# Fitting a nanobody to a hydrophobic patch among charges

How do you cover an oily patch of protein when charged side chains crowd its edges? A binder has to exclude water from the middle without stranding the charges nearby. That is the problem posed by this site on an integrase DNA-binding domain-containing protein from Acinetobacter, where a helix lies beside a short strand.

The target sequence is: MPKKVISLTDSKIKAFLREIKSSNPNGLDKDIRLSDRDGLNLLIRKNGTVMWRFDYTRPISKKRNTMSIGIYPEISLAKAREYKDQFRALVAQGKDPQQEKLGIEEKERIKQENTFKVVAELYKSKQKLAPAAVAPMF

The starting nanobody is: QVQLVESGGGLVRTGGSLRLSCAASGSVGDDNFAKWYRQAPGLQREWIATIFFDGFVQYASSVEGRFTGSRENEETVYLYLNNLEPEDTAVYYCEVVEADSERSYWGQGTQVTVSS

The predicted pose of the binder on its target:
Amino acid sequence: MPKKVISLTDSKIKAFLREIKSSNPNGLDKDIRLSDRDGLNLLIRKNGTVMWRFDYTRPISKKRNTMSIGIYPEISLAKAREYKDQFRALVAQGKDPQQEKLGIEEKERIKQENTFKVVAELYKSKQKLAPAAVAPMF
Amino acid sequence: QVQLVESGGGLVRTGGSLRLSCAASGSVGDDNFAKWYRQAPGLQREWIATIFFDGFVQYASSVEGRFTGSRENEETVYLYLNNLEPEDTAVYYCEVVEADSERSYWGQGTQVTVSS
């Protein structure tokens, strides 16, 4: 018989994690990988972190690559699949989703830094009118 | 009703090997975990391995490196027993647990006897 493709469900993930924890009450001695489909997988780290990943072939270099999607359960199975499908669409266009993601994150970081500069200047001007506390960035 | 049948037990000399099988008589969920246990006379049942639905296997420390579990399909798993010692003498049991339904099925066990 051909191998069956195992597709995850929320209950399969919860059951898998429960069994792992019950068998390793003091933590894991190695990382464990649980696959969904089309390159999407969970990585269960020795430190207890559970994260979604996407395995793919870079469209130009043809090298295998793995990129992070986010932390389970903050990122749901359904949402992880949406991100995976978006990344697969980029690969089909000859674009590297990791490089596209890094470009977006750099633009967002610059935007946030400029916002913090504005908020910090407002906080400094207000602090001159009241007793000082160590003013954080925000 | 689904029944589990363990097989492959027998008498073997120290250092020998056996392959145990656990087979369901009907369909079980594709989310099942197959667990192997053993029980020597007068002792508590000891968990020795869990074969996950994706084929990942966890072992008790007492058997790690000597025993190997594998999954053929949803209904059939194996336990390879290598470098057997007299202390491995026991009845070996298979349990299949479906994760969603939490149904549990047990076999009747298969005897493994390791002679000096």
């Amino acid at each position: 018989m051909p191998k069956k493709v195992i597709s995850l469900t929320d209950s399969k993930i919860k059951a898998f994690l429960r069994e792992i924890k019950s068998s390793n009450p003091n933590g894991l001695d190695k990382d464990i990988r649980l696959s969904d489909r089309d390159g999407l997988n969970l990585l269960i780290r020795k430190n207890g972190t559970v994260m979604w990943r996407f395995d793919y072939t870079r469209p130009i270099s043809k090298k295998r690559n793995t990129m992070s999607i986010g932390i389970y359960p903050e990122i749901s199975l359904a949402k992880a699949r949406e991100y995976k499908d978006q990344f697969r669409a980029l690969v089909a266009q000859g674009k590297d989703p990791q490089q596209e993601k890094l470009g977006i994150e750099e633009k967002e970081r610059i935007k946030q830094e400029n916002t913090f500069k504005v908020v910090a200047e407002l906080y400094k001007s207000k602090q001159k009118l009241a007793p000082a506390a160590v003013a954080p960035m925000f | 009703q689904v029944q589990l049948v363990e097989s492959g037990g027998g008498l073997v000399r120290t250092g020998g090997s056996l392959r145990l099988s656990c087979a369901a008589s009907g369909s079980v969920g594709d989310d099942n975990f197959a667990k192997w246990y053993r029980q020597a006379p007068g002792l508590q049942r000891e968990w020795i391995a869990t074969i996950f639905f994706d084929g990942f296997v966890q072992y008790a420390s007492s058997v790690e490196g000597r025993f190997t579990g594998s999954r053929e399909n949803e209904e059939t798993v194996y336990l390879y027993l290598n470098n057997l010692e007299p202390e491995d003498t026991a009845v070996y049991y298979c349990e299949v647990v479906e994760a969603d339904s939490e149904r549990s099925y047990w076999g009747q066990g298969t005897q493994v006897t390791v002679s000096s």

Residues are numbered sequentially along each chain, not by an antibody scheme. Every structure and outcome here is a computer prediction, untested by experiment. Each candidate mutates the baseline, the best nanobody so far, and is compared with it.

## CDR2 between helix and strand

The first candidate, F53W, enlarges a CDR2 ring that rests against the target's K12, F16 and L34. Predicted binding is weaker, and F53 stays. Tryptophan keeps those partners and reaches target I6, while CDR3 gains contacts, but binder D30 loses its salt bridge to K12 and other CDR2 packing loosens. The larger ring may nudge its neighbours out of place.

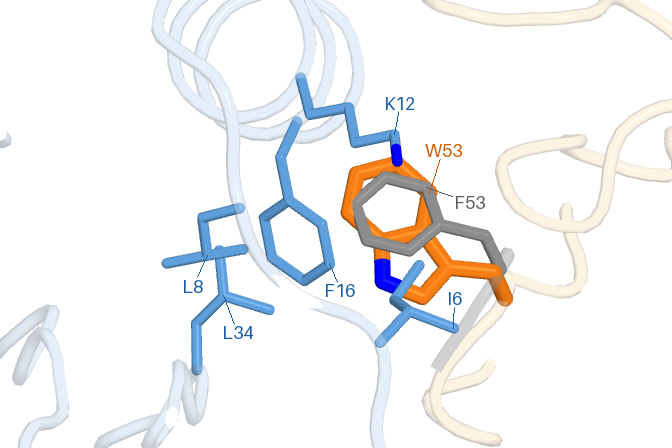
F53W near target I6, K12, F16 and L34, with the old side chain gray, the new one orange and target residues blue. In every panel, a dashed line is a polar contact in that particular model; some don't hold up in repeat predictions, and the text doesn't count them.

F56Y adds a hydroxyl to a ring that touches target F16, I20 and I32. It outperforms in silico and becomes the baseline. The tyrosine lies against I20 and I32, with no new contact to explain the gain. Perhaps a polar tip suits the edge of the patch.

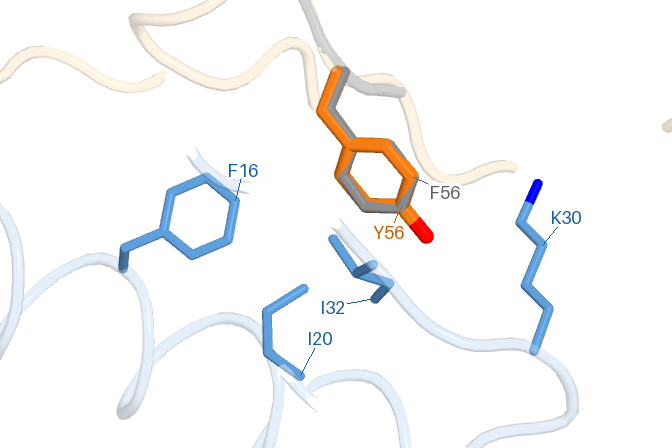
F56Y beside target F16, I20, K30 and I32.

## The two ends of the helix

Q58E+D100E changes a glutamine that now hydrogen-bonds to target S23 and N24, and a CDR3 aspartate that hydrogen-bonds to target S11. Predicted binding is stronger, and both mutations join the baseline. Binder E58 keeps the bond to N24 and leans on S23, E100 rests against S11, and framework E74 adds packing with target K4. With hydrogen bonds giving way to simple contact, the cause is unclear, and neither mutation can take sole credit.

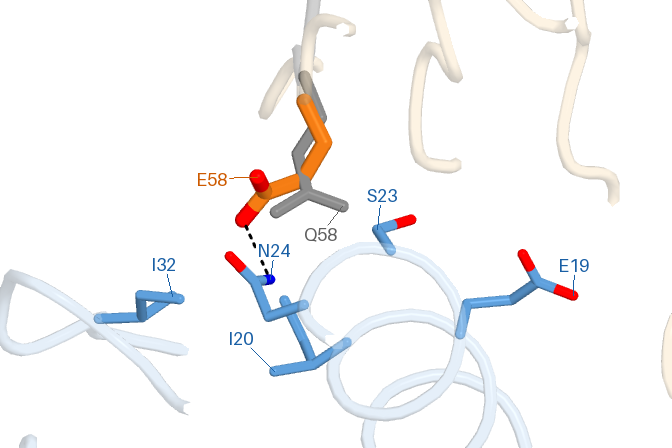
Q58E near target I20, S23 and N24.

## The hydrophobic centre

F53Y puts a hydroxyl on the ring nestled among target I6, K12, F16 and L34. It underperforms badly in silico, and the nanobody cannot be placed reliably. A likely reason is the cost of burying a polar group without a partner.

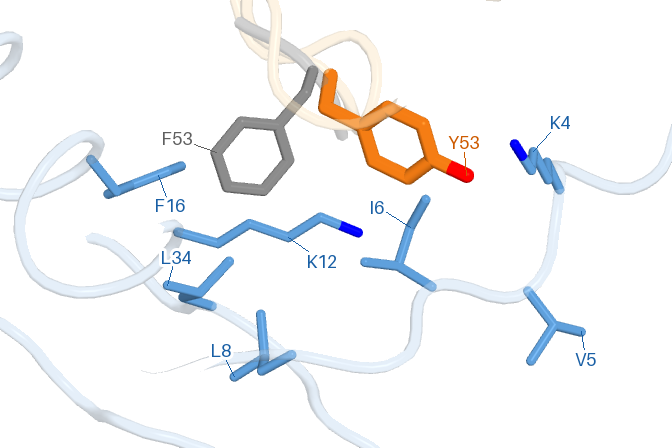
F53Y laid onto the earlier pose, among target I6, K12, F16 and L34.

F53L replaces the same ring with a smaller, branched hydrophobe. Predicted binding is far weaker, so the baseline keeps F53. The nanobody adopts a different pose, with its leucine against target Q99. Hydrophobicity alone seems insufficient without phenylalanine's size and flat shape.

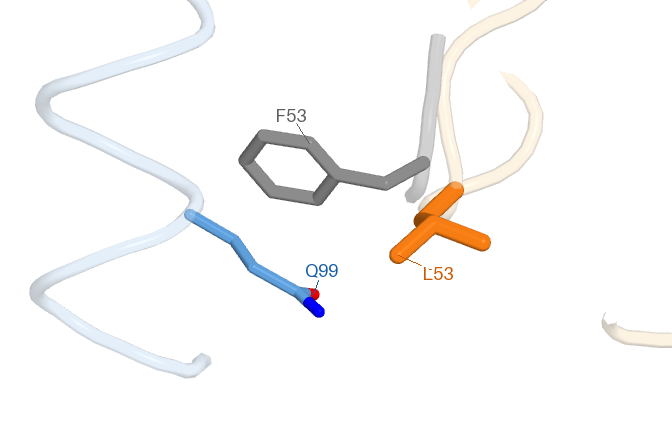
F53L near target Q99, with the old binder laid onto the new pose.

## The polar rim

E58M removes the carboxylate that touches target S23 and hydrogen-bonds to N24. The mutation is predicted to impair binding. Methionine meets target I20 and S23 but gives up the hydrogen bond, and binder Y56 loses target K30. The added oily contact apparently does not repay these losses.

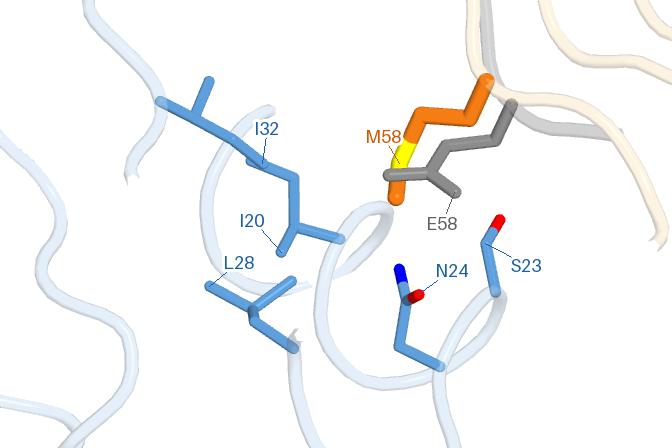
E58M beside target I20, S23 and N24.

E58Y offers the same target pair, S23 and N24, an aromatic ring. Predicted binding is much weaker, with no dependable pose, and E58 remains. Tyrosine can form hydrogen bonds, but it may be too bulky and rigid to make one here.

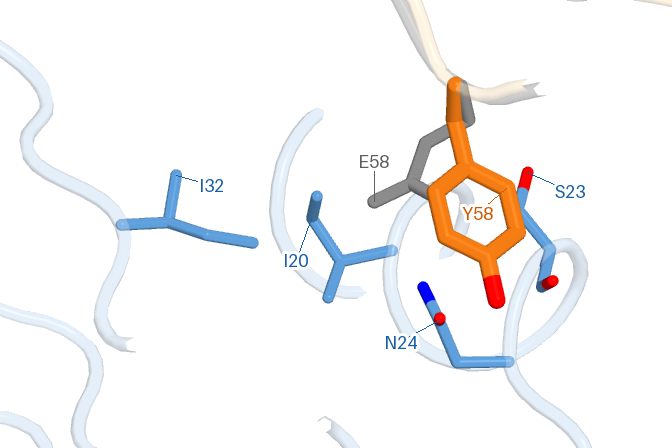
E58Y laid onto the earlier pose, near target I20, S23, N24 and I32.

D30S+D54N neutralizes two binder aspartates, one paired with target K12 and the other lying against target L34. The candidate underperforms in silico and is dropped. The serine only grazes K12, the asparagine only brushes target F16 and L34, and binder F33 loses target A15 and F16. The missing salt bridge is a plausible cause, though either mutation could contribute.

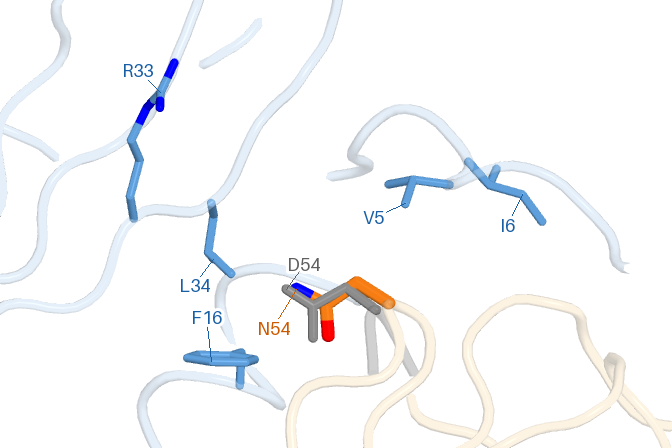
D54N near target F16, R33 and L34.

E58Q+V97F restores the amide beside target S23 and N24 and enlarges a CDR3 valine that has no consistent target contact. Predicted binding is about the same, and the baseline stands. Glutamine makes the same contacts as glutamate, the new phenylalanine finds no lasting partner, and binder D54 picks up target F16. This suggests that hydrogen bonding matters more than charge at position 58.

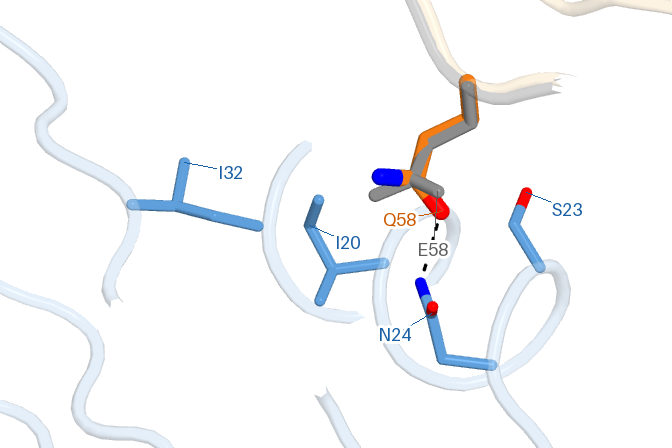
E58Q beside target I20, S23, N24 and I32.

## CDR1 and CDR2 across the helix and strand

D30Y+T50L replaces the salt-bridge partner of target K12, along with a threonine that lightly touches target E19 and S23. The pair is predicted to impair binding severely and is discarded. No reliable pose emerges to explain why. Lost charge pairing would fit the earlier D30S candidate, but crowding by the leucine is also possible.

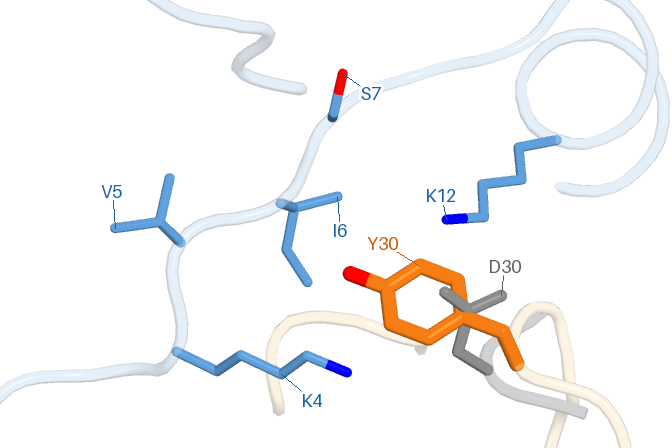
D30Y laid onto the earlier pose, near target K4, I6 and K12.

F33L+D54Q shrinks a CDR1 side chain spanning target A15, F16 and E19, and lengthens the one beside target L34. Predicted binding is far weaker, so neither is kept. The glutamine hydrogen-bonds to the target backbone at I6 and S35, but the leucine retains only E19, and binder F53 loses L34. New hydrogen bonds seemingly cannot make up for poorer central packing.

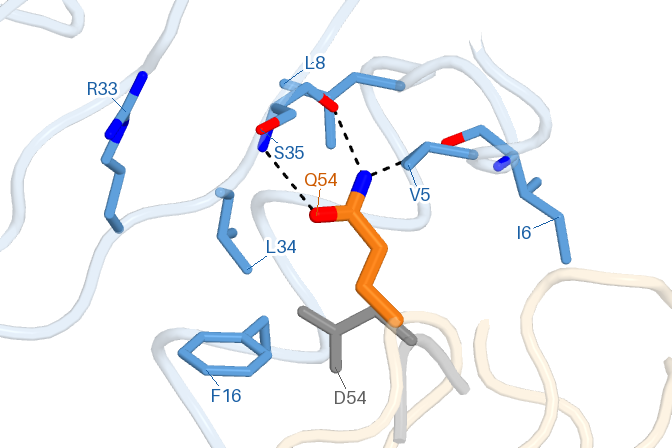
D54Q near target I6, L34 and S35.

K35F+F52W changes the lysine that forms a salt bridge with target E19 and the ring that covers target F16, E19 and I20. This candidate falls far below the baseline in silico, leaving no trustworthy pose. It may strand the target's glutamate, overfill the interface, or both.

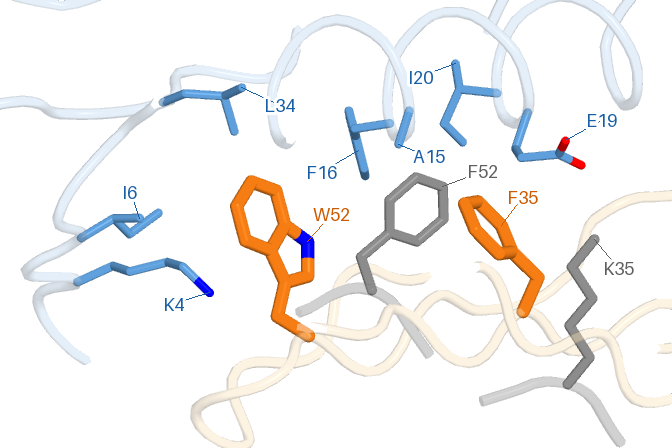
K35F+F52W with target A15, F16, E19 and I20.

D54F puts a ring in place of the aspartate next to target L34. Predicted binding is much weaker, and D54 stays. The new ring reaches target F16 and L34, and binder E58 gains a hydrogen bond to target S23. However, the binder's F33, F53 and Y56 lose the target's F16, L34 and K30, respectively. The newcomer appears to compete for surface that other rings already cover.

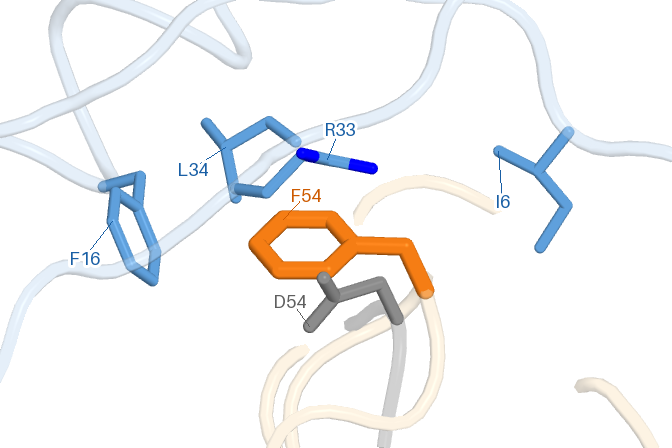
D54F beside target I6, F16, R33 and L34.

T50P+F53N alters the threonine at the fringe of target E19 and S23, and the ring among target I6, K12, F16 and L34. It underperforms heavily in silico and is set aside without a convincing pose. Asparagine is probably too small and polar for this hollow, and proline may also distort the binder's backbone.

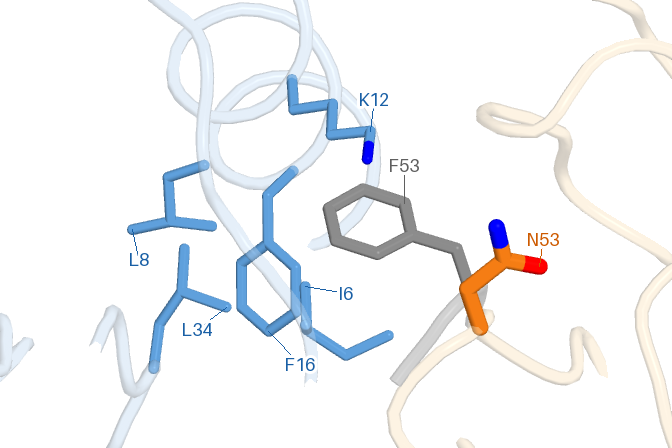
F53N laid onto the earlier pose, among target I6, K12, F16 and L34.

D31E+F33L extends an aspartate lying against target K12 and removes the ring over target A15, F16 and E19. Predicted binding is far weaker, the pose is uncertain, and the baseline holds. Both candidates containing F33L fare poorly, which points to the lost ring, although that mutation is never tested alone.

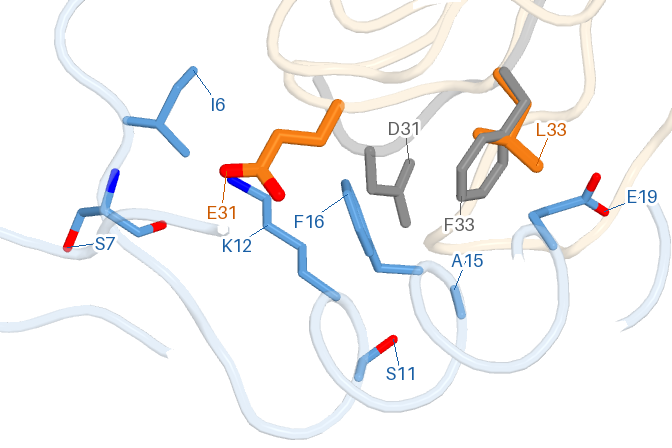
D31E+F33L laid onto the earlier pose, near target K12, A15, F16 and E19.

## What this target wants

The best design overall is F56Y+Q58E+D100E. Its predicted binding is far stronger than the starting nanobody's, and its interface is modelled with moderate confidence.

Its sequence is: QVQLVESGGGLVRTGGSLRLSCAASGSVGDDNFAKWYRQAPGLQREWIATIFFDGYVEYASSVEGRFTGSRENEETVYLYLNNLEPEDTAVYYCEVVEAESERSYWGQGTQVTVSS

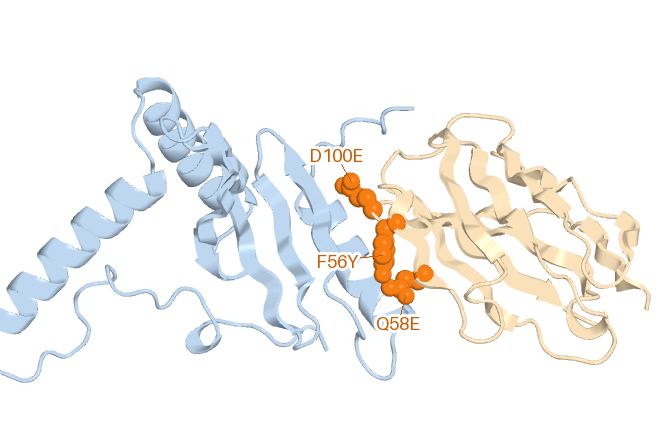
The final complex, with the target pale blue, the binder pale orange and the side chains that differ from the start as orange spheres.

The predictions favor a core of binder F33, F52 and F53 around target F16, with a tyrosine at position 56 that, in the final model, touches target F16, I20, K30 and I32. The evidence is clearest at position 53, where phenylalanine beats larger, smaller and more polar replacements.

Around that core, they favor keeping the charge pairs: binder D30 with target K12, binder K35 with target E19, and binder E74 with target K4. Position 58 appears to suit glutamate or glutamine, either of which can hydrogen-bond to target N24. The best design also keeps a small aspartate at 54 and carries glutamate at 100, against target S11.

The changes to avoid, by these predictions, are resizing the core rings, removing salt bridges and making the rim hydrophobic. A new contact is worth little if it displaces the ones that already hold the interface together.